Scientist: The target is CutC, a PF03932 family protein from the Bacteroidota/Chlorobiota group.

Target sequence: MNILLEIAIDGISEGLAAVRAGADRLEVCSRLDVGGLTPEEKLVQSLRKAMRIPIYCMVRPREGGFVYSPAEFQLMLADVEKFKSWKSDGIVAGFLKADGAIDTAQTIEFVRAAAPLPVTFHRAFDETPDLLHALENVIECGVARILTSGGKANAFAGKYMLRELVLRARERVEILAGGGVRPWNVRRIIDSTGVAEVHSAARDEKGLFQESVVAELRKEIPADKRRSG

Starting nanobody sequence: QVQLVETGGGLVQPGGSLRLSCAASGFDFDYYIMGWARQVPGKGLEWVSYITRLGVSIYQDSVKGRFTISRDNAKSTVYLQMNSLKPEDTAVYYCATGKAALLPSGEASSWGQGTQVTVSS

Folding the sequences together gives this model.
Amino acid sequence: MNILLEIAIDGISEGLAAVRAGADRLEVCSRLDVGGLTPEEKLVQSLRKAMRIPIYCMVRPREGGFVYSPAEFQLMLADVEKFKSWKSDGIVAGFLKADGAIDTAQTIEFVRAAAPLPVTFHRAFDETPDLLHALENVIECGVARILTSGGKANAFAGKYMLRELVLRARERVEILAGGGVRPWNVRRIIDSTGVAEVHSAARDEKGLFQESVVAELRKEIPADKRRSG
Amino acid sequence: QVQLVETGGGLVQPGGSLRLSCAASGFDFDYYIMGWARQVPGKGLEWVSYITRLGVSIYQDSVKGRFTISRDNAKSTVYLQMNSLKPEDTAVYYCATGKAALLPSGEASSWGQGTQVTVSS
């Protein structure tokens, strides 16, 4: 089984280092200290110029919750158009209603605006009151991928729900395991959940990006010979 | 096992129309996103359109307003109505289900046989 390694970054030097160490895809953000916000134009354009692996851009205009006003939502739609013009490969976002349910109306409209770029629904998914119900709602919105810890603080703690999500998805959406994914737990997460993609910010115990963490993750996730087909 | 059989391709003049059909079997069709991808000569595989279980349809920019995807769950069939065809639409068209409808790979064995559409004067 070929497992894809996605690395979240918020700077050009971190992005270059992640690619050197074996990342298959980048999630491009600003302000990873608060979970990732919309990246600046300069970072996205520099990455596009410097590399050919897929880059997926966060659309998240501010800290806090994922209930967006109409005005905020229109700004997010405008950001999608910018990322499409800058040759991004995918878009990352998440939309909830005040009661914590998936905002299907905003999500559908966002997916339509992002086309042809696939949309990843980020960890706002983990804040929903019923992850299996949210799974069906997100699939119906045309979302391509869900970044989730299985509703727990980290993916290892959430591994049983991650397994259930993978089984219930029935190959209709990609489940991307994220939240506390580290070299010492990534193999166990993959083996117990059946996810085909994992996500890490590759930070050390002090919260700093480390190329060596990416390399260690890559070592624990060797390429499968079936990858080439 | 999953089988997807595409039909409806052919030779058509620019500005013309074709309707593609994809008969599906071997899985619970009603639960799955269905879609179309195309292999353009000299280029990789690109998705064209997909439609969710309840009819939310999404299109790549180059076909919006010209192509319409639809599905008939009772017949386990997905359709692609292609109007105002251009030479650039010349390709082998494949239908796909599930993740492949959203994230087509470069591996041709992950779809059916495909149907050739040629737009030429």
């Amino acid at each position: 089984m070929n497992i894809l390694l996605e690395i979240a970054i918020d700077g050009i030097s971190e992005g270059l280092a992640a690619v050197r160490a074996g990342a298959d895809r980048l999630e491009v953000c600003s302000r990873l200290d608060v979970g990732g916000l919309t990246p600046e134009e300069k970072l996205v354009q520099s990455l596009r110029k410097a590399m050919r692996i897929p880059i997926y851009c966060m659309v998240r205009p501010r800290e806090g919750g994922f209930v967006y006003s109409p005005a905020e939502f229109q700004l997010m739609l405008a950001d999608v158009e910018k990322f499409k013009s800058w040759k991004s490969d995918g878009i990352v976002a998440g939309f909830l209603k005040a009661d914590g349910a998936i905002d299907t109306a905003q999500t559908i409209e966002f997916v339509r605006a992002a086309a042809p770029l696939p949309v990843t629904f980020h960890r706002a998914f983990d804040e929903t009151p019923d992850l299996l119900h949210a799974l069906e709602n997100v699939i119906e919105c045309g979302v391509a991928r869900i970044l989730t810890s299985g509703g727990k603080a980290n993916a290892f703690a959430g591994k049983y729900m991650l397994r259930e999500l993978v089984l219930r998805a029935r190959e209709r959406v990609e489940i991307l395991a994220g939240g506390g994914v580290r070299p010492w737990n990534v193999r166990r997460i993959i083996d117990s959940t059946g996810v085909a993609e994992v996500h890490s910010a590759a930070r050390d115990e002090k919260g700093l990006f480390q190329e060596s963490v990416v390399a260690e993750l890559r070592k624990e996730i060797p390429a499968d010979k079936r990858r080439s087909g | 096992q999953v089988q997807l059989v595409e039909t409806g391709g052919g030779l058509v003049q620019p500005g013309g129309s074709l309707r593609l059909s994809c008969a599906a079997s071997g899985f619970d069709f009603d639960y799955y996103i269905m879609g179309w991808a195309r292999q353009v000569p000299g280029k990789g595989l690109e998705w064209v359109s997909y439609i969710t279980r309840l009819g939310v349809s999404i299109y790549q920019d180059s076909v919006k307003g010209r192509f319409t995807i639809s599905r008939d769950n009772a017949k386990s069939t997905v359709y692609l109505q292609m109007n105002s065809l251009k030479p650039e639409d010349t390709a082998v068209y494949y239908c796909a289900t599930g993740k492949a409808a959203l994230l087509p790979s470069g591996e041709a064995s992950s779809w059916g046989q495909g149907t050739q559409v040629t737009v030429s004067s």

The structures here are predictions, and every binding outcome is inferred from them, not measured.

What happens in the first trial, with A to P at position 100, numbering straight along the nanobody chain?

Colleague: Computed binding goes up, so this becomes the running best. In CDR3, A100 makes no consistent contact, whereas P100 rests against the target's A144. Proline may both supply a nonpolar surface and stiffen the loop. Nearby, the binder's A101 replaces L102 against A144, and K99 gives up its backbone hydrogen bond to target E171. Farther off, binder K64 gains a hydrogen bond to the backbone of target R112 as I58 leaves that residue.

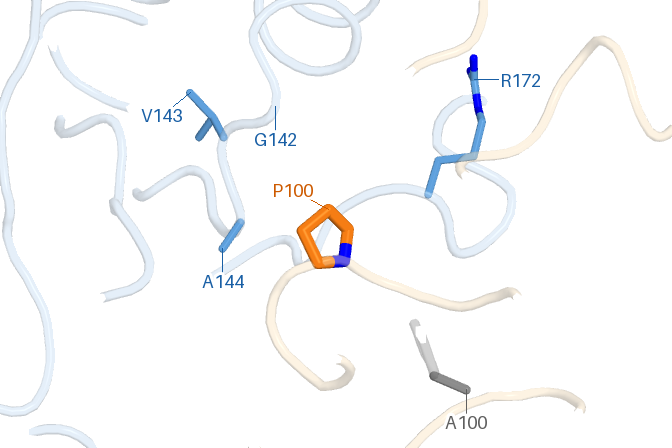
A to P at position 100 near target V143 and A144, with the old binder laid onto the new pose, the old side chain gray, the new one orange and target residues blue. Dashes in these pictures mark polar contacts in a single prediction; only those that persist from model to model count as bonds in the text.

Scientist: With P100 in place, what about L to V at position 54?

Colleague: That is predicted to destabilize the complex severely. L54, in CDR2, lies against the target's helical residue E140 and hydrogen bonds to it through the backbone. Valine keeps the contact but loses the bond, and the binder's T52 loses its own bond to E140. A new salt bridge from binder R53 to E140 does not compensate. Valine branches close to the backbone, which may disturb the loop's fit around this glutamate.

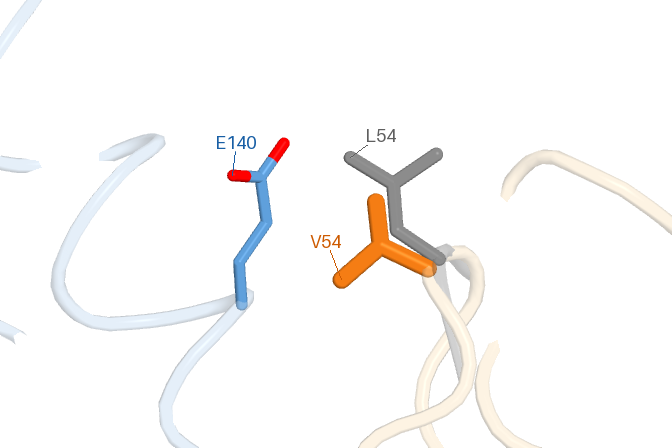
L to V at position 54, beside target E140.

Scientist: And T to Y at position 52?

Colleague: It underperforms badly in silico. The small T52 in CDR2 both touches and hydrogen bonds to target E140. With tyrosine, the binder has no reliable placement, so I can only infer that the ring is too bulky to put its hydroxyl where threonine's sits.

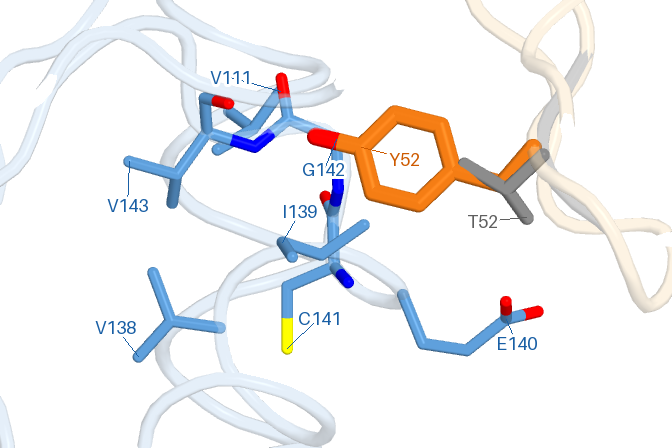
T to Y at position 52, with the variant laid onto the earlier design's pose, near target E140, C141 and G142.

Scientist: How does I to Y at position 33 fare?

Colleague: Computed binding drops sharply. I33, in CDR1, only grazes the target's R172, and the tyrosine variant yields no trustworthy binding geometry. A residue with little direct contact can still have little room around it, and a large ring may crowd the target or the neighboring binder loops.

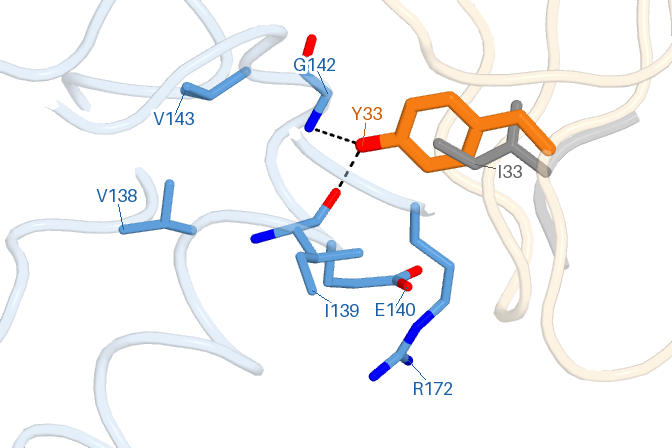
I to Y at position 33, near target I139, E140 and R172.

Scientist: What does T to L at position 52 do?

Colleague: It is predicted to destabilize the complex strongly, and again the binder's position is uncertain. Leucine is smaller than tyrosine but still larger than threonine, and its side chain cannot hydrogen bond to target E140. Together, the two replacements suggest that this spot needs something compact and polar, though they don't separate size from hydrogen bonding.

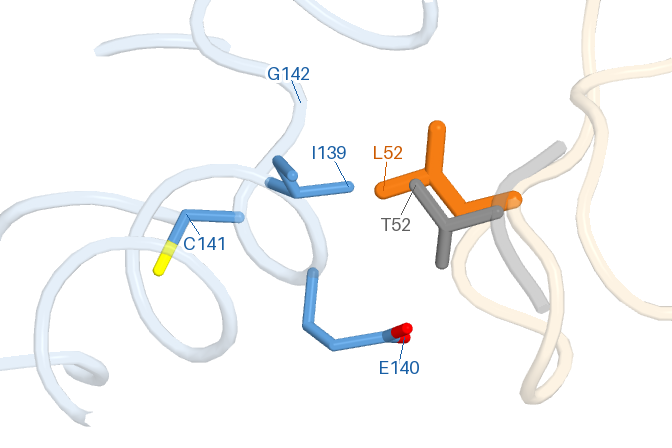
T to L at position 52, near target I139, E140 and G142.

Scientist: Next door in CDR2, what about R to Q at position 53?

Colleague: Computed binding goes down. R53 just brushes target E140, and glutamine makes only glancing contact with I139, E140 and R172. Meanwhile, the binder's K99 loses its salt bridge to target E171 and its packing against E174. A positive charge may help near E140 even without a steady salt bridge, or the cost may come from the shift at K99.

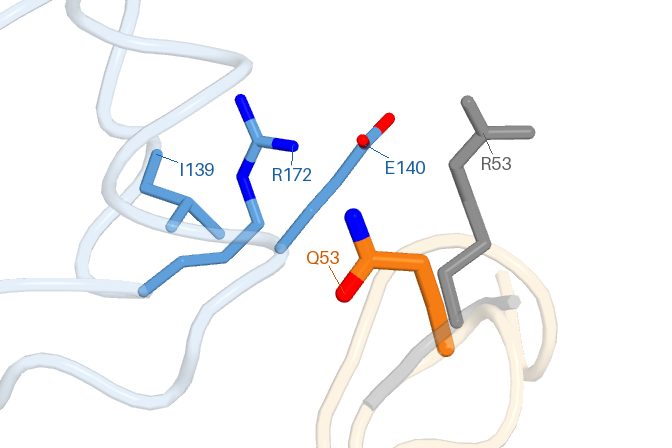
R to Q at position 53, near target I139, E140 and R172.

Scientist: What comes of Y to G at position 31?

Colleague: The mutation underperforms by a wide margin in silico. In the running best, Y31 of CDR1 lies against the target's loop residues R170 and R172 and hydrogen bonds to R172. The glycine variant has no convincing bound arrangement. Glycine removes the ring and the hydroxyl and also loosens the backbone, so any of these could be responsible.

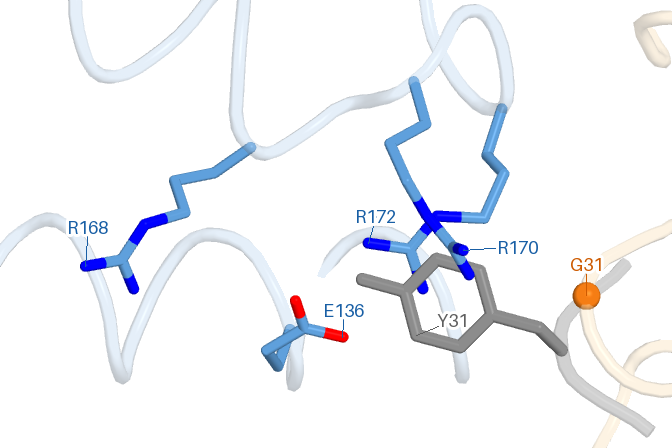
Y to G at position 31, near target R170 and R172.

Scientist: And Y to F at position 31?

Colleague: This is predicted to stabilize the complex, and F31 joins P100 in the running best. Phenylalanine keeps the contacts with target R170 and R172 while giving up the hydrogen bond. Set beside glycine, that points to the ring as the useful part, which makes sense because aromatic faces pair well with arginine side chains. Why losing the hydroxyl helps is not clear from the contacts.

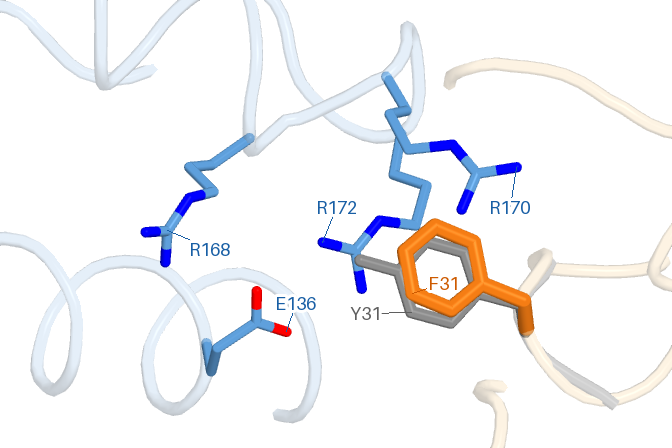
Y to F at position 31, near target R170 and R172.

Scientist: With F31 present, what does P to A at position 100 do?

Colleague: Computed binding falls, so proline stays. Alanine loses the contact with target A144. The binder's K99 regains its backbone hydrogen bond to target E171, and L103 settles against target P118 and A144, but those gains fall short. This agrees with the first trial: proline's packing, its rigidity or both seem to be worth more than that bond.

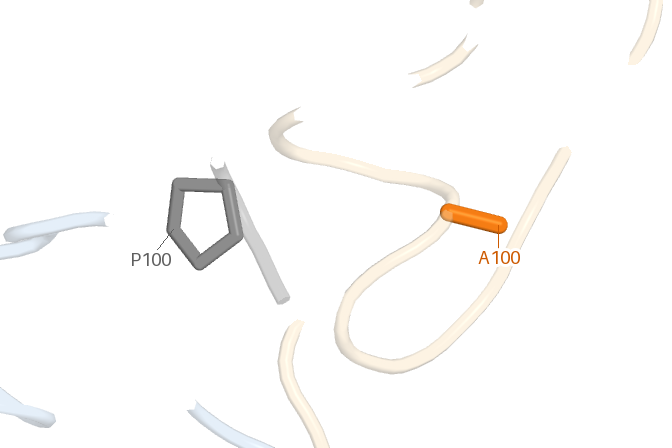
P to A at position 100, with the old binder laid onto the new pose and no target residue close enough to be drawn.

Scientist: Further along CDR3, how about P to L at position 104?

Colleague: It outperforms the running best in silico and takes its place. P104 has no lasting contact, while leucine reaches the target's P116 and P118. Those loop prolines offer a nonpolar surface that suits a longer hydrophobic side chain. The binder's K64 also no longer sits close to the target's K84, which may ease repulsion between like charges.

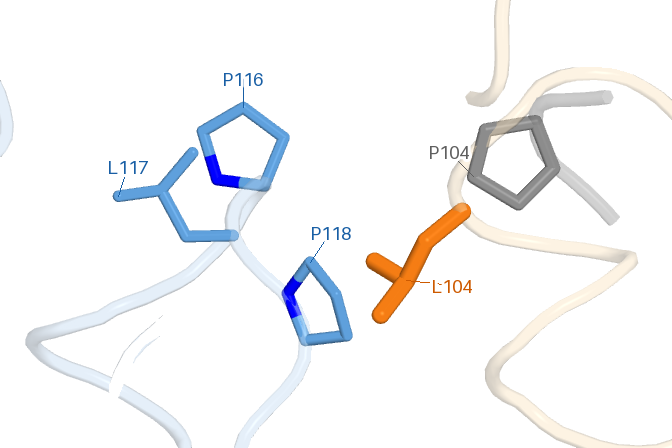
P to L at position 104, near target P116, L117 and P118.

Scientist: On that design, what about P to L at position 100?

Colleague: Computed binding goes down steeply. P100 now nestles against both V143 and A144 of the target, and with leucine there is no dependable model of the bound state. Since smaller alanine and larger leucine both do worse, being nonpolar is apparently not enough. Proline's compact shape and its hold on the backbone probably matter.

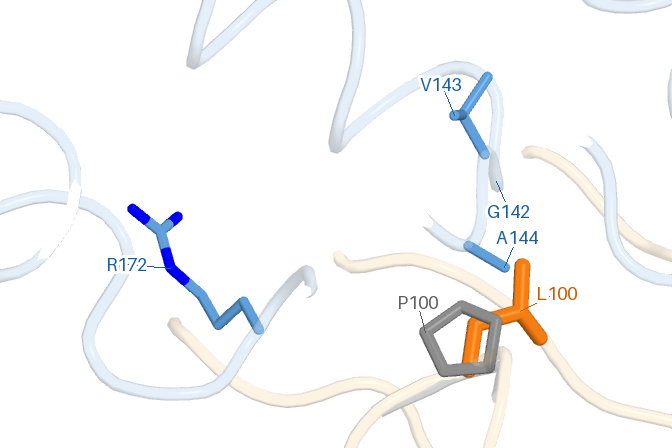
P to L at position 100, with the variant laid onto the earlier design's pose, near target V143 and A144.

Scientist: What is the result of S to A at position 57?

Colleague: Computed binding is essentially unchanged, and the running best keeps serine. This CDR2 residue hydrogen bonds to target R112 through its backbone, which alanine does equally well, so the hydroxyl seems dispensable. The binder's I58 picks up a contact with R112, to no evident benefit.

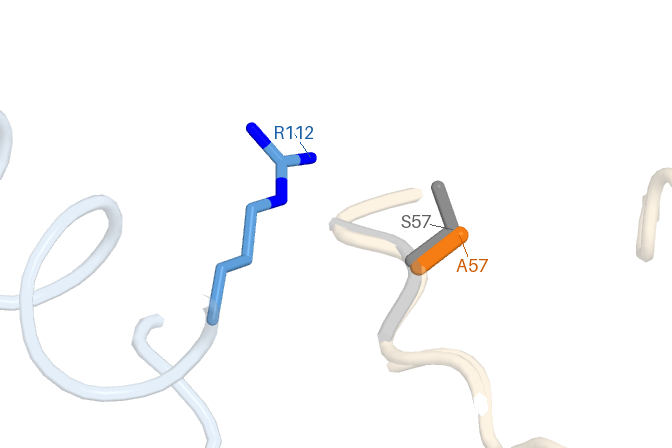
S to A at position 57, beside target R112.

Scientist: And G to K at position 55?

Colleague: That one underperforms in silico. G55, in CDR2, is only in faint contact with target E140, and lysine finds no stable partner despite its opposite charge. The binder's Y32 also loses its hydrogen bond to the backbone of target R170. Glycine may permit a turn that lysine strains, though the contacts don't establish that.

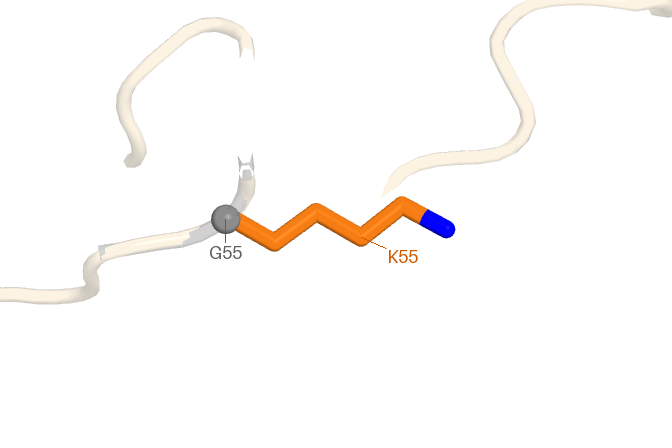
G to K at position 55, with no target residue close enough to be drawn.

Scientist: What happens with Y to P at position 32?

Colleague: The mutation is predicted to destabilize the complex. Y32, in CDR1, hydrogen bonds to the backbone of target R170 and leans on R172, and proline does neither. The binder's I33 moves against R172, but K99 loses its salt bridge to target E171. Proline probably lacks the reach for this arginine-rich loop and may also bend CDR1.

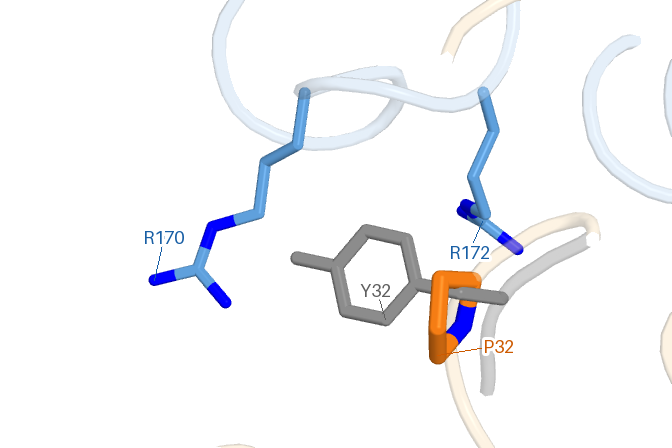
Y to P at position 32, near target R170 and R172.

Scientist: How about I to L at position 33?

Colleague: It performs about the same in silico, so isoleucine stays. I33 skims target I139 and R172, and leucine skims only R172. Given the tyrosine result, this position seems to accept an aliphatic side chain of similar size but not a bulky ring.

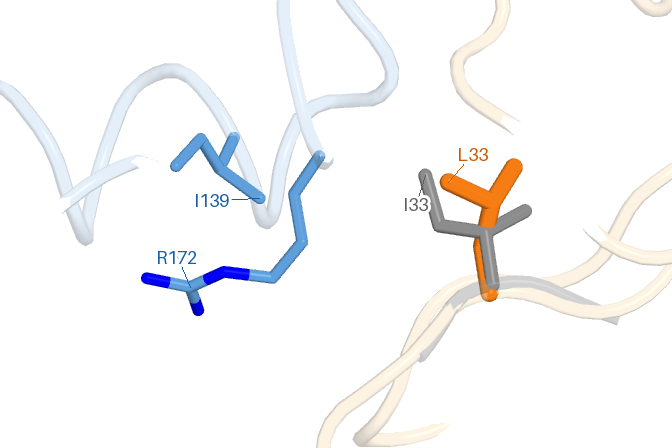
I to L at position 33, near target I139 and R172.

Scientist: Which design comes out best overall?

Colleague: The one carrying Y to F at position 31, A to P at position 100 and P to L at position 104. It far outperforms the starting nanobody in silico, and its interface is predicted with confidence.

Final sequence: QVQLVETGGGLVQPGGSLRLSCAASGFDFDFYIMGWARQVPGKGLEWVSYITRLGVSIYQDSVKGRFTISRDNAKSTVYLQMNSLKPEDTAVYYCATGKPALLLSGEASSWGQGTQVTVSS

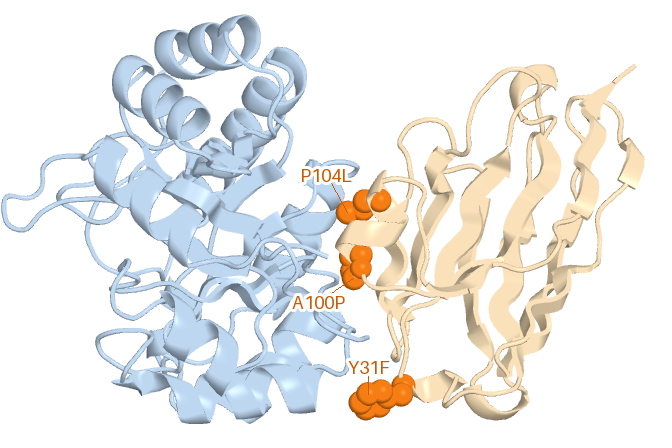
The whole final complex, with the target pale blue, the binder pale orange and the side chains that differ from the start as orange spheres.

Scientist: So what does this target want from a binder?

Colleague: The predictions favor aromatic side chains at binder positions 31 and 32, against the target's R170 and R172, with phenylalanine preferred at 31 and tyrosine supplying a hydrogen bond at 32. Around target E140, they favor a small polar T52 and an L54 whose backbone can hydrogen bond, supported by R53 and G55. In CDR3, they favor proline at 100 against target V143 and A144, and leucine at 104 against P116 and P118.

Other modelled contacts go untested by mutation. The binder's K99 forms salt bridges with target E171 and E174, and D61 forms one with K84. Binder Y50 hydrogen bonds to the backbone of target G142, while W47, V56 and I58 cover nonpolar target residues at A115, P116, I108 and V111.

Serine or alanine serves at binder position 57, and isoleucine or leucine at 33. The predictions argue against added bulk at 33, 52 and 100, valine at 54, stripping the ring from 31 or 32, and giving up R53, G55 or P100.